# A nanobody interface on a DUF4833 domain-containing protein

A phenylalanine on a helix was the most distinctive residue of the binding site on the target, a DUF4833 domain-containing protein from *Sphingobacterium*. The binder was a nanobody of 113 residues, and each mutant was made from the best design so far. All structures and binding outcomes were computed, not measured.

Target sequence: MKNLINSIYLLFCTAISSFAQEGYPTPAINPKFLFYIQHSEGHNTYVYEANMIDKLNFDNKNPIKNYRILYDKNGEIRPLTGIQQKFAYGIKSKELENNTFEIKIVSYANQPLYLKIDKTGKPYVETVVNGHKLNLQRIFIKQKEGTSGLGTQVEYLLFYGTDHYGKKVHEKLIP

Starting nanobody: QVQLQESGGGLVQAGGSLRLSCAASGNIFSLNAMGWYRQAPGKEREFVAAISREGETEYADSVKGRFTISRDNAKNTVYLQMNSLKPEDTAVYYCASIFLEYWGQGTQVTVSS

Residues were numbered sequentially along each chain, not by an antibody scheme. In the starting model that phenylalanine, target Phe87, lay against binder Ala33, Ser52 and Glu58. The nanobody's third binding loop, CDR3, reached from this helical region across the target's strands, while CDR1 met the target loops carrying Ser107 and Val154.

## The helical face and CDR3

The first mutant combined S52Y, E58M and I98V. Binder Ser52 had touched target Phe87, Ile98 had touched target Ile83, and Glu58 had met both while forming a salt bridge with target Lys86. The edits were expected to reduce affinity greatly, and no reliable bound arrangement emerged. Methionine could not keep the charge pair and tyrosine may have crowded the helix, but neither effect was isolated.

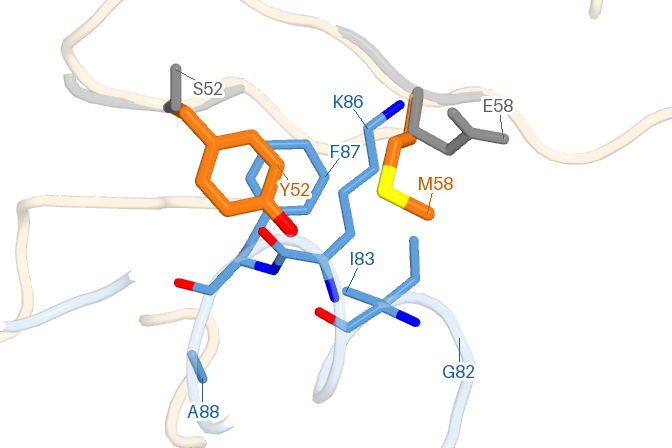
E58M and S52Y laid onto the earlier pose, with old side chains gray, new ones orange and target residues, including Ile83, Lys86 and Phe87, blue. In every panel, a dashed line is a polar contact in that particular model; only those that persist from model to model count as bonds in the text.

F29M, E58T, I98F and Y102G came next. Besides the helix contacts at 58 and 98, they altered binder Phe29, which had nestled among target Tyr108, Val154, Leu157 and Pro175, and Tyr102, which had lain along target Leu150 to Thr152. This was a much poorer predicted binder whose position was uncertain. Losing the aromatic rings and the salt bridge may have loosened several regions at once.

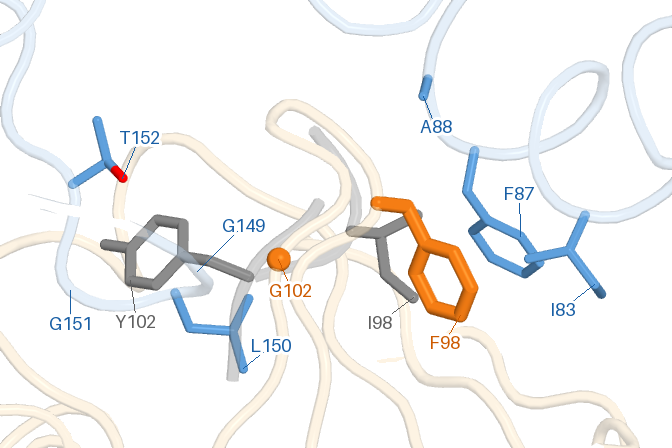
I98F and Y102G with target Ile83, Phe87 and Leu150 to Thr152.

F99A, L100H and E101G rewrote the middle of CDR3. Binder Phe99 had contacted target His39, Ala88, Tyr89, Ser107 and Ile141; Leu100 had met target Gln143 and Val154; and Glu101 had hydrogen-bonded to target Tyr46 and Gln84. Predicted affinity fell sharply, and the complex could not be modelled with confidence. The combined loss of nonpolar surface and hydrogen bonds was a plausible cause.

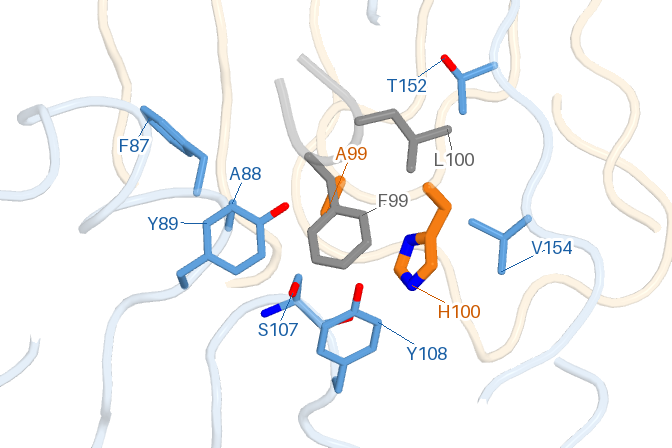
F99A and L100H with target Tyr89, Ser107 and Val154.

In the mutant carrying S30N, E58D, I98V and Y102I, binder Ser30 had lacked a stable partner, Glu58 and Ile98 had faced the target helix, and Tyr102 had met the target's Leu150 loop. The set was expected to reduce affinity severely, leaving no dependable model. Although E58D and I98V preserved chemical character, the shorter side chains may have reached the helix less well.

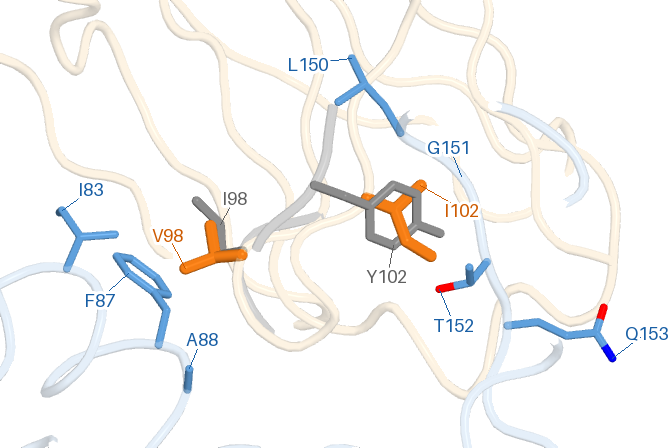
Y102I and I98V laid onto the earlier pose, with target Ile83, Phe87 and Leu150 to Gln153.

L100R alone replaced the binder leucine beside target Gln143 and Val154. The result was a far poorer predicted binder with no well-defined placement. This suggested that a long, charged side chain was ill suited to a partly nonpolar site, where it would have to shed water.

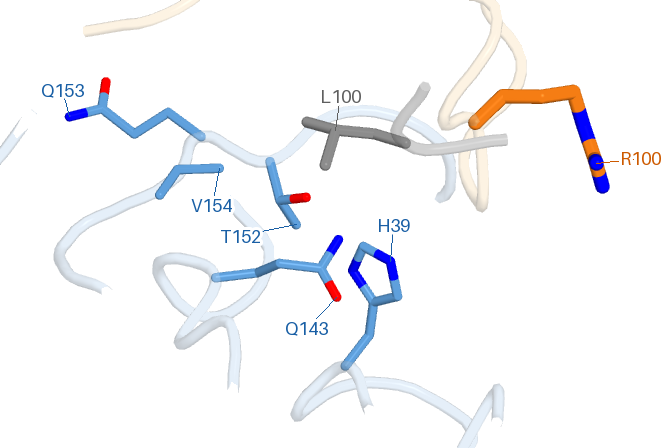
L100R laid onto the earlier pose, with target His39, Gln143 and Val154.

## CDR1 and the target loops

F29Y added a hydroxyl to the binder ring that had sat among target Tyr108, Val154, Leu157 and Pro175. The edit was expected to reduce affinity. Its new contacts could not be established, but burying a polar group in this largely hydrophobic patch probably carried a cost.

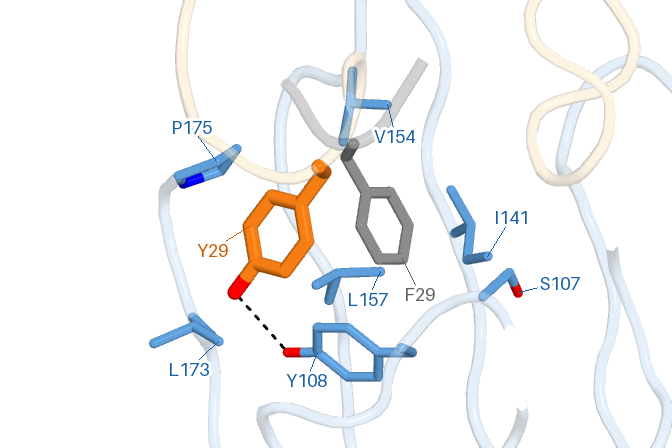
F29Y with target Tyr108, Val154, Leu157 and Pro175.

F29L, A33P and F99A changed the binder ring in that same patch, the alanine against target Phe87, and the ring between target His39 and Tyr89. Predicted affinity was essentially unchanged, and the edits were not kept. The nanobody shifted: Leu29 had no lasting contact, Pro33 still met Phe87, and Ala99 retained a backbone hydrogen bond to Tyr89. New contacts from binder Arg53, Glu56 and Ile98 to target Ser107, Phe87 and Gln84, respectively, may have offset the missing rings.

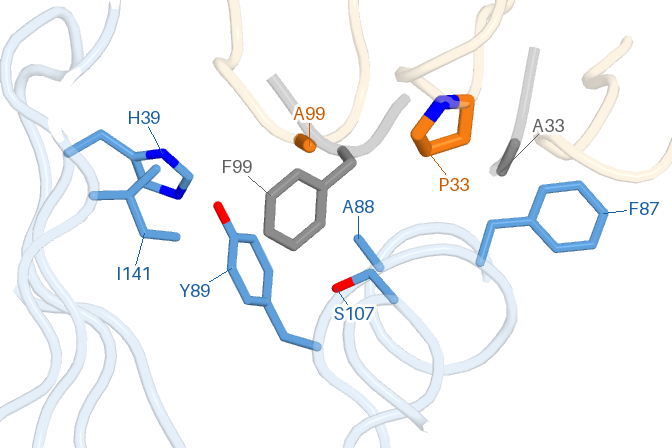
F99A and A33P with target His39, Phe87 and Tyr89.

S30G removed a binder side chain that had made no consistent contact. The mutant was neither a better nor a poorer predicted binder and was set aside. A backbone hydrogen bond appeared between binder Val2 and target Thr152, but position 30 stayed unengaged, which probably explained its tolerance.

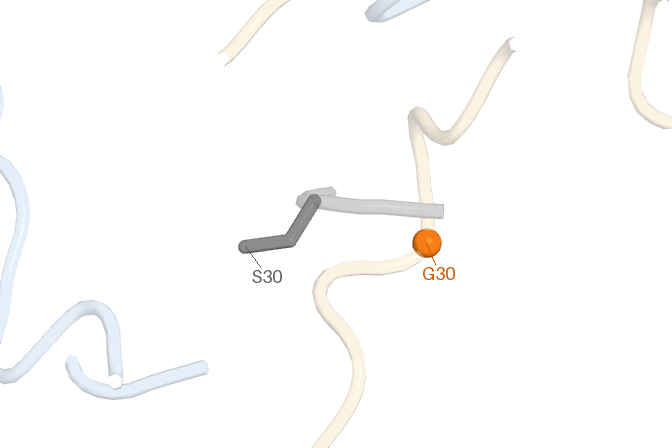
S30G, with the old binder laid onto the new pose and no target residue near enough to draw.

F29S put a small polar residue in place of the binder ring beside target Tyr108 and Leu157. A poorer predicted binder resulted, without a trustworthy pose. Together with F29Y, this suggested that the starting arrangement preferred a nonpolar residue here, although the shifted Leu29 mutant had managed without the contact.

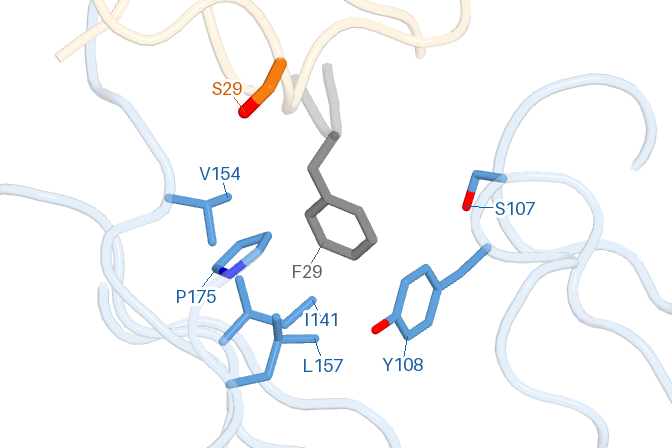
F29S laid onto the earlier pose, with target Tyr108, Val154 and Leu157.

## The centre of CDR3

N32D, F99L and L100F were made together, still on the starting design. Binder Asn32 had hydrogen-bonded to the backbone of target Ser107, Phe99 had spanned target His39 and Tyr89, and Leu100 had met target Gln143 and Val154. The edits were expected to enhance affinity, and this became the best design so far. In a shifted pose, Leu99 rested on target Ala88 and Tyr89, Phe100 reached His39 and Gln143, and Asp32 disengaged. Binder Leu31 gained Val154 and Arg53 bonded to the Ser107 backbone, while Phe29 left target Tyr108 and Leu157. Moving the ring one position along CDR3 may have improved the fit, though no single edit could be credited.

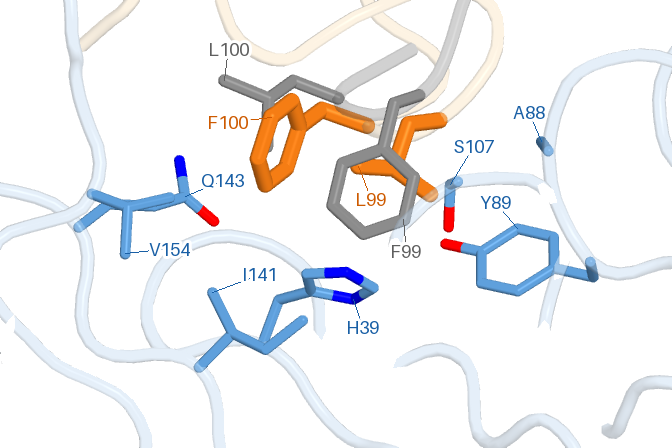
F99L and L100F with target His39, Ala88, Tyr89 and Gln143.

The next mutant combined E54G and E58D with the reversions L99F and F100L. Binder Glu54 had had no regular partner, Glu58 had paired with target Lys86, and Leu99 and Phe100 had covered target Tyr89 and His39. It was a much poorer predicted binder and could not be placed reliably. Undoing the CDR3 exchange, shortening the acid or making CDR2 more flexible could each have contributed.

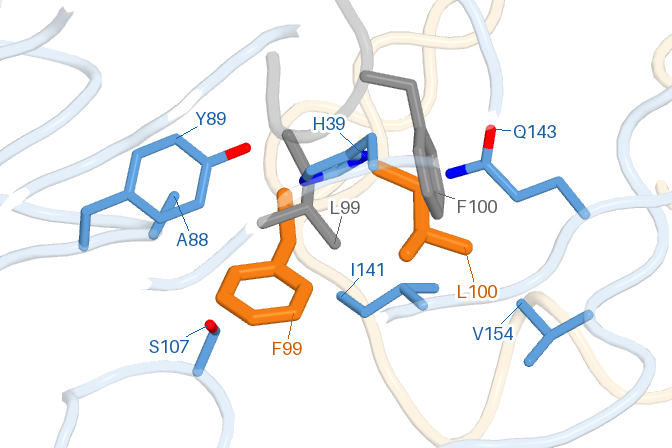
L99F and F100L with target His39, Tyr89, Ile141 and Gln143.

L99M exchanged the binder leucine on target Ala88 and Tyr89 for an unbranched side chain. This edit was expected to enhance affinity and was carried forward. Met99 kept both the packing and the backbone bond with Tyr89, and touched target Tyr108 in place of Ala88. Its length and flexibility probably helped it settle against the tyrosines.

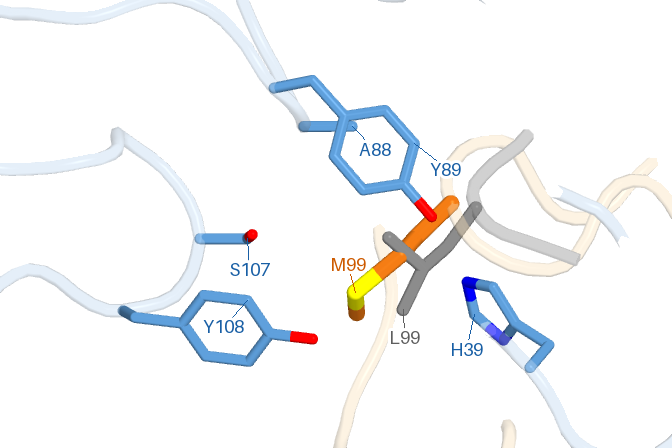
L99M with target Ala88, Tyr89 and Tyr108.

## Polar contacts around the centre

L31H, E56R, E101N and Y102L spanned all three binding loops. Binder Leu31 had touched target Val154, Glu56 had met target Lys86 and Phe87, Glu101 had bonded to target Tyr46, Gln84 and Arg68, and Tyr102 had hydrogen-bonded to target Gln143. A large loss of affinity was predicted, with no credible complex. Removing acids that had formed salt bridges, and placing arginine near Lys86, probably spoiled the charge match.

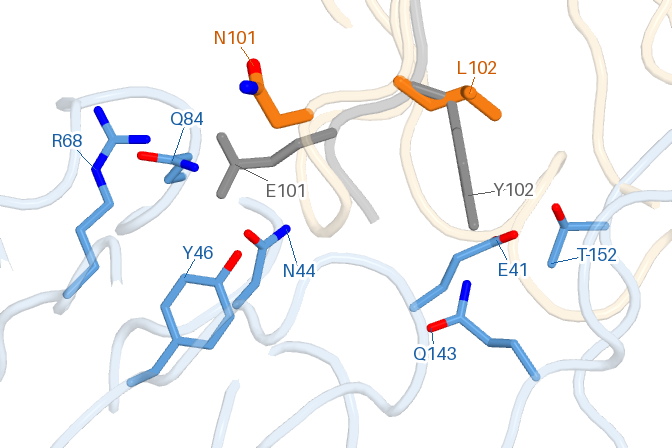
E101N and Y102L laid onto the earlier pose, with target Tyr46, Arg68, Gln84 and Gln143.

G26S, S52L, E58M and E101A followed. Binder Gly26 had grazed target Thr152, Ser52 had adjoined target Phe87, and the glutamates had paired with target Lys86 and Arg68. This was a far poorer predicted binder, and its geometry remained unresolved. Lost salt bridges were again a likely cause, perhaps with crowding at Phe87.

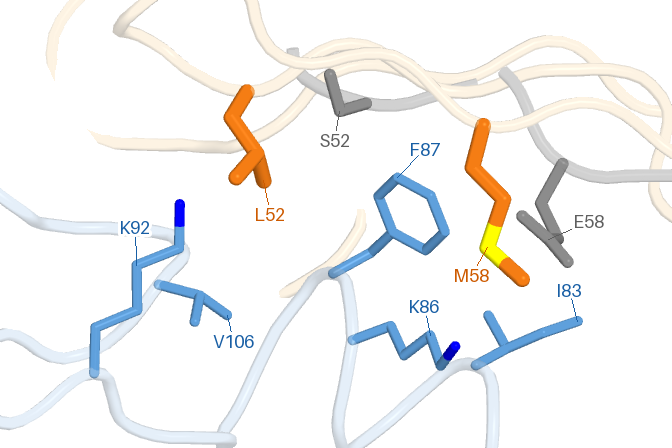
E58M and S52L with target Ile83, Lys86 and Phe87.

R53V, I98L and F100L altered binder residues that had contacted, in turn, the target's Ser107 backbone, its Ile83 and Gln84, and its His39, Gln143 and Val154. The combination was expected to reduce affinity greatly and gave no convincing pose. Valine lacked arginine's hydrogen-bonding side chain, and the leucines may have fitted their sites less closely.

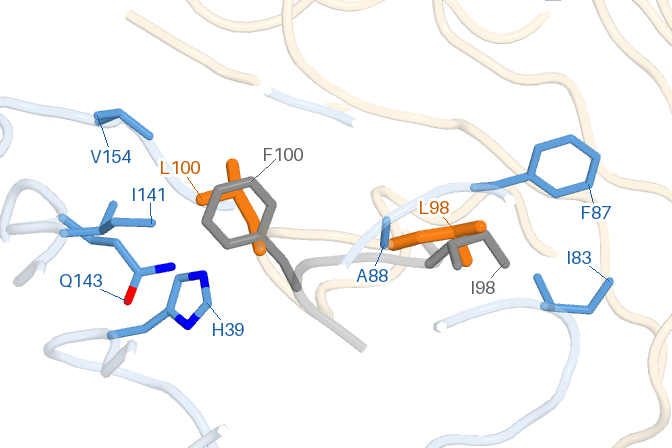
F100L and I98L with target His39, Ile83, Gln143 and Val154.

## The CDR1 edge and position 99

L31I, E58D and M99A changed the binder residues facing target Val154, Lys86 and the Tyr89–Tyr108 pair, respectively. The mutant was a poorer predicted binder. Although the pose moved, Ile31 and Asp58 kept their predecessors' contacts, including the salt bridge. Ala99 held Tyr89 and added a backbone bond to target Tyr46 but lost Tyr108, and binder Ile28 left target Thr152. Reduced packing may have outweighed the added bond.

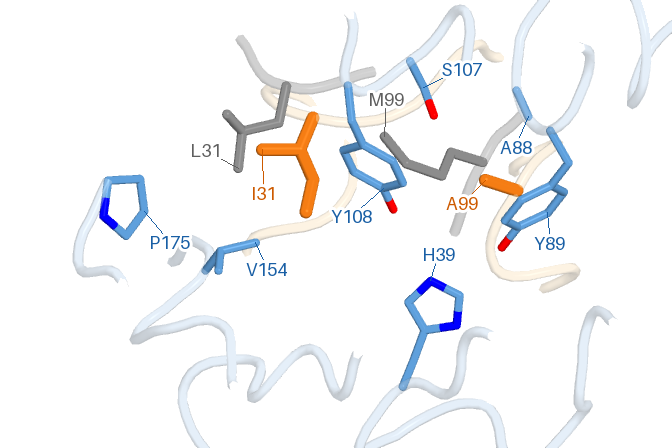
M99A and L31I with target Tyr89, Tyr108 and Val154.

G26S by itself replaced the binder glycine that had brushed target Thr152. It was expected to reduce affinity. Ser26 found no stable partner and binder Ile28 lost Thr152, although Met99 gained target His39. With these neighbours, serine may have disturbed CDR1 without forming a bond in return.

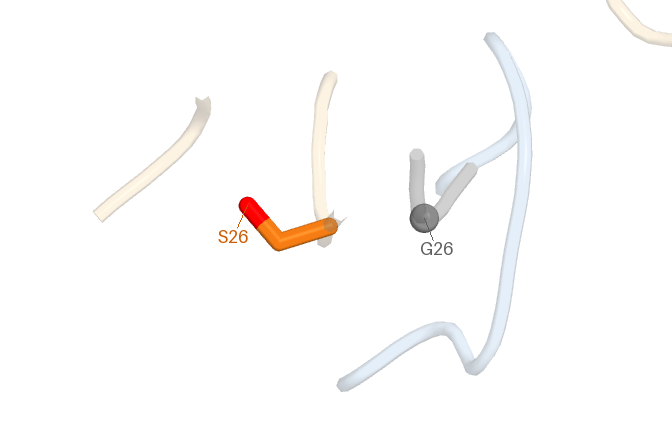
G26S, with the old binder laid onto the new pose and no target residue within drawing range.

G26S was then combined with F29L, L31V and M99L. Binder Gly26 had skimmed target Thr152, Phe29 had by now no steady partner, Leu31 had touched target Val154, and Met99 had met target Tyr89 and Tyr108. This mutant was a better predicted binder and was kept. Ser26 hydrogen-bonded to target Gln153, Val31 leaned on the same residue, Leu29 remained free, and Leu99 contacted target Ala88, Tyr89 and Ser107. Binder Asn27 gained a bond to the backbone of target Gly151, while Ile28 and Arg53 lost their contacts with Thr152 and Ser107. Serine at 26 and leucine at 99 had each been the poorer choice in single comparisons, so the gain probably depended on the edits acting together.

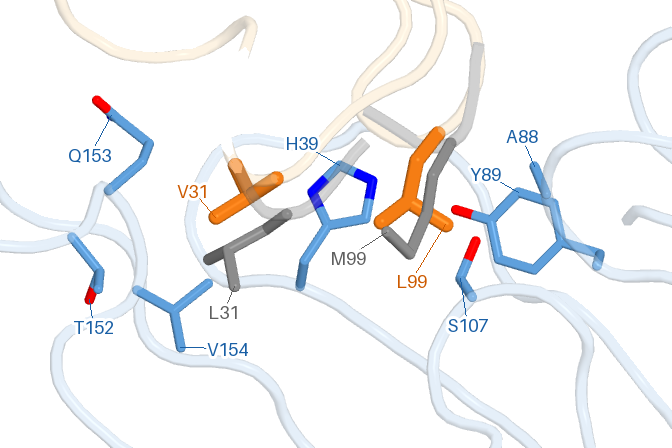
M99L and L31V with target Ala88, Tyr89, Ser107 and Gln153.

## The interface as a whole

That mutant was the best design overall, a far better predicted binder than the start, with a confidently modelled interface. It carried G26S, F29L, L31V, N32D, F99L and L100F.

Final nanobody: QVQLQESGGGLVQAGGSLRLSCAASSNILSVDAMGWYRQAPGKEREFVAAISREGETEYADSVKGRFTISRDNAKNTVYLQMNSLKPEDTAVYYCASILFEYWGQGTQVTVSS

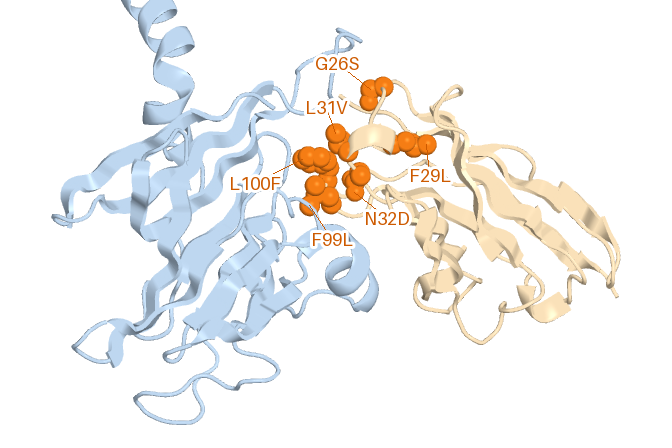
The final complex, with the target pale blue, the binder pale orange and side chains that differ from the start as orange spheres.

The predictions favored a nonpolar centre in CDR3: binder Ile98 against target Ile83 and Gln84, leucine or methionine at 99 with its backbone bonded to target Tyr89, and Phe100 against target His39, Ile141 and Gln143. Around it, the favored designs retained acids, with binder Glu56 and Glu58 facing target Lys86, and Glu101 engaging target Arg68, Tyr46 and Gln84. Small binder residues at 33, 50 and 52 accommodated target Phe87, and Tyr102 hydrogen-bonded to target Glu41 and Gln143. At the edge, Ser26 and Val31 suited target Gln153, but were favored only as part of a combination.

The predictions most clearly disfavored arginine at binder position 100, followed by polar replacements for Phe29 in the starting pose and G26S on its own. Every mutant that enlarged Ser52 or replaced Glu58, Ile98, Glu101 or Tyr102 was also a poorer predicted binder. Those edits were never tested singly, so the case for preserving each of these residues remained an inference.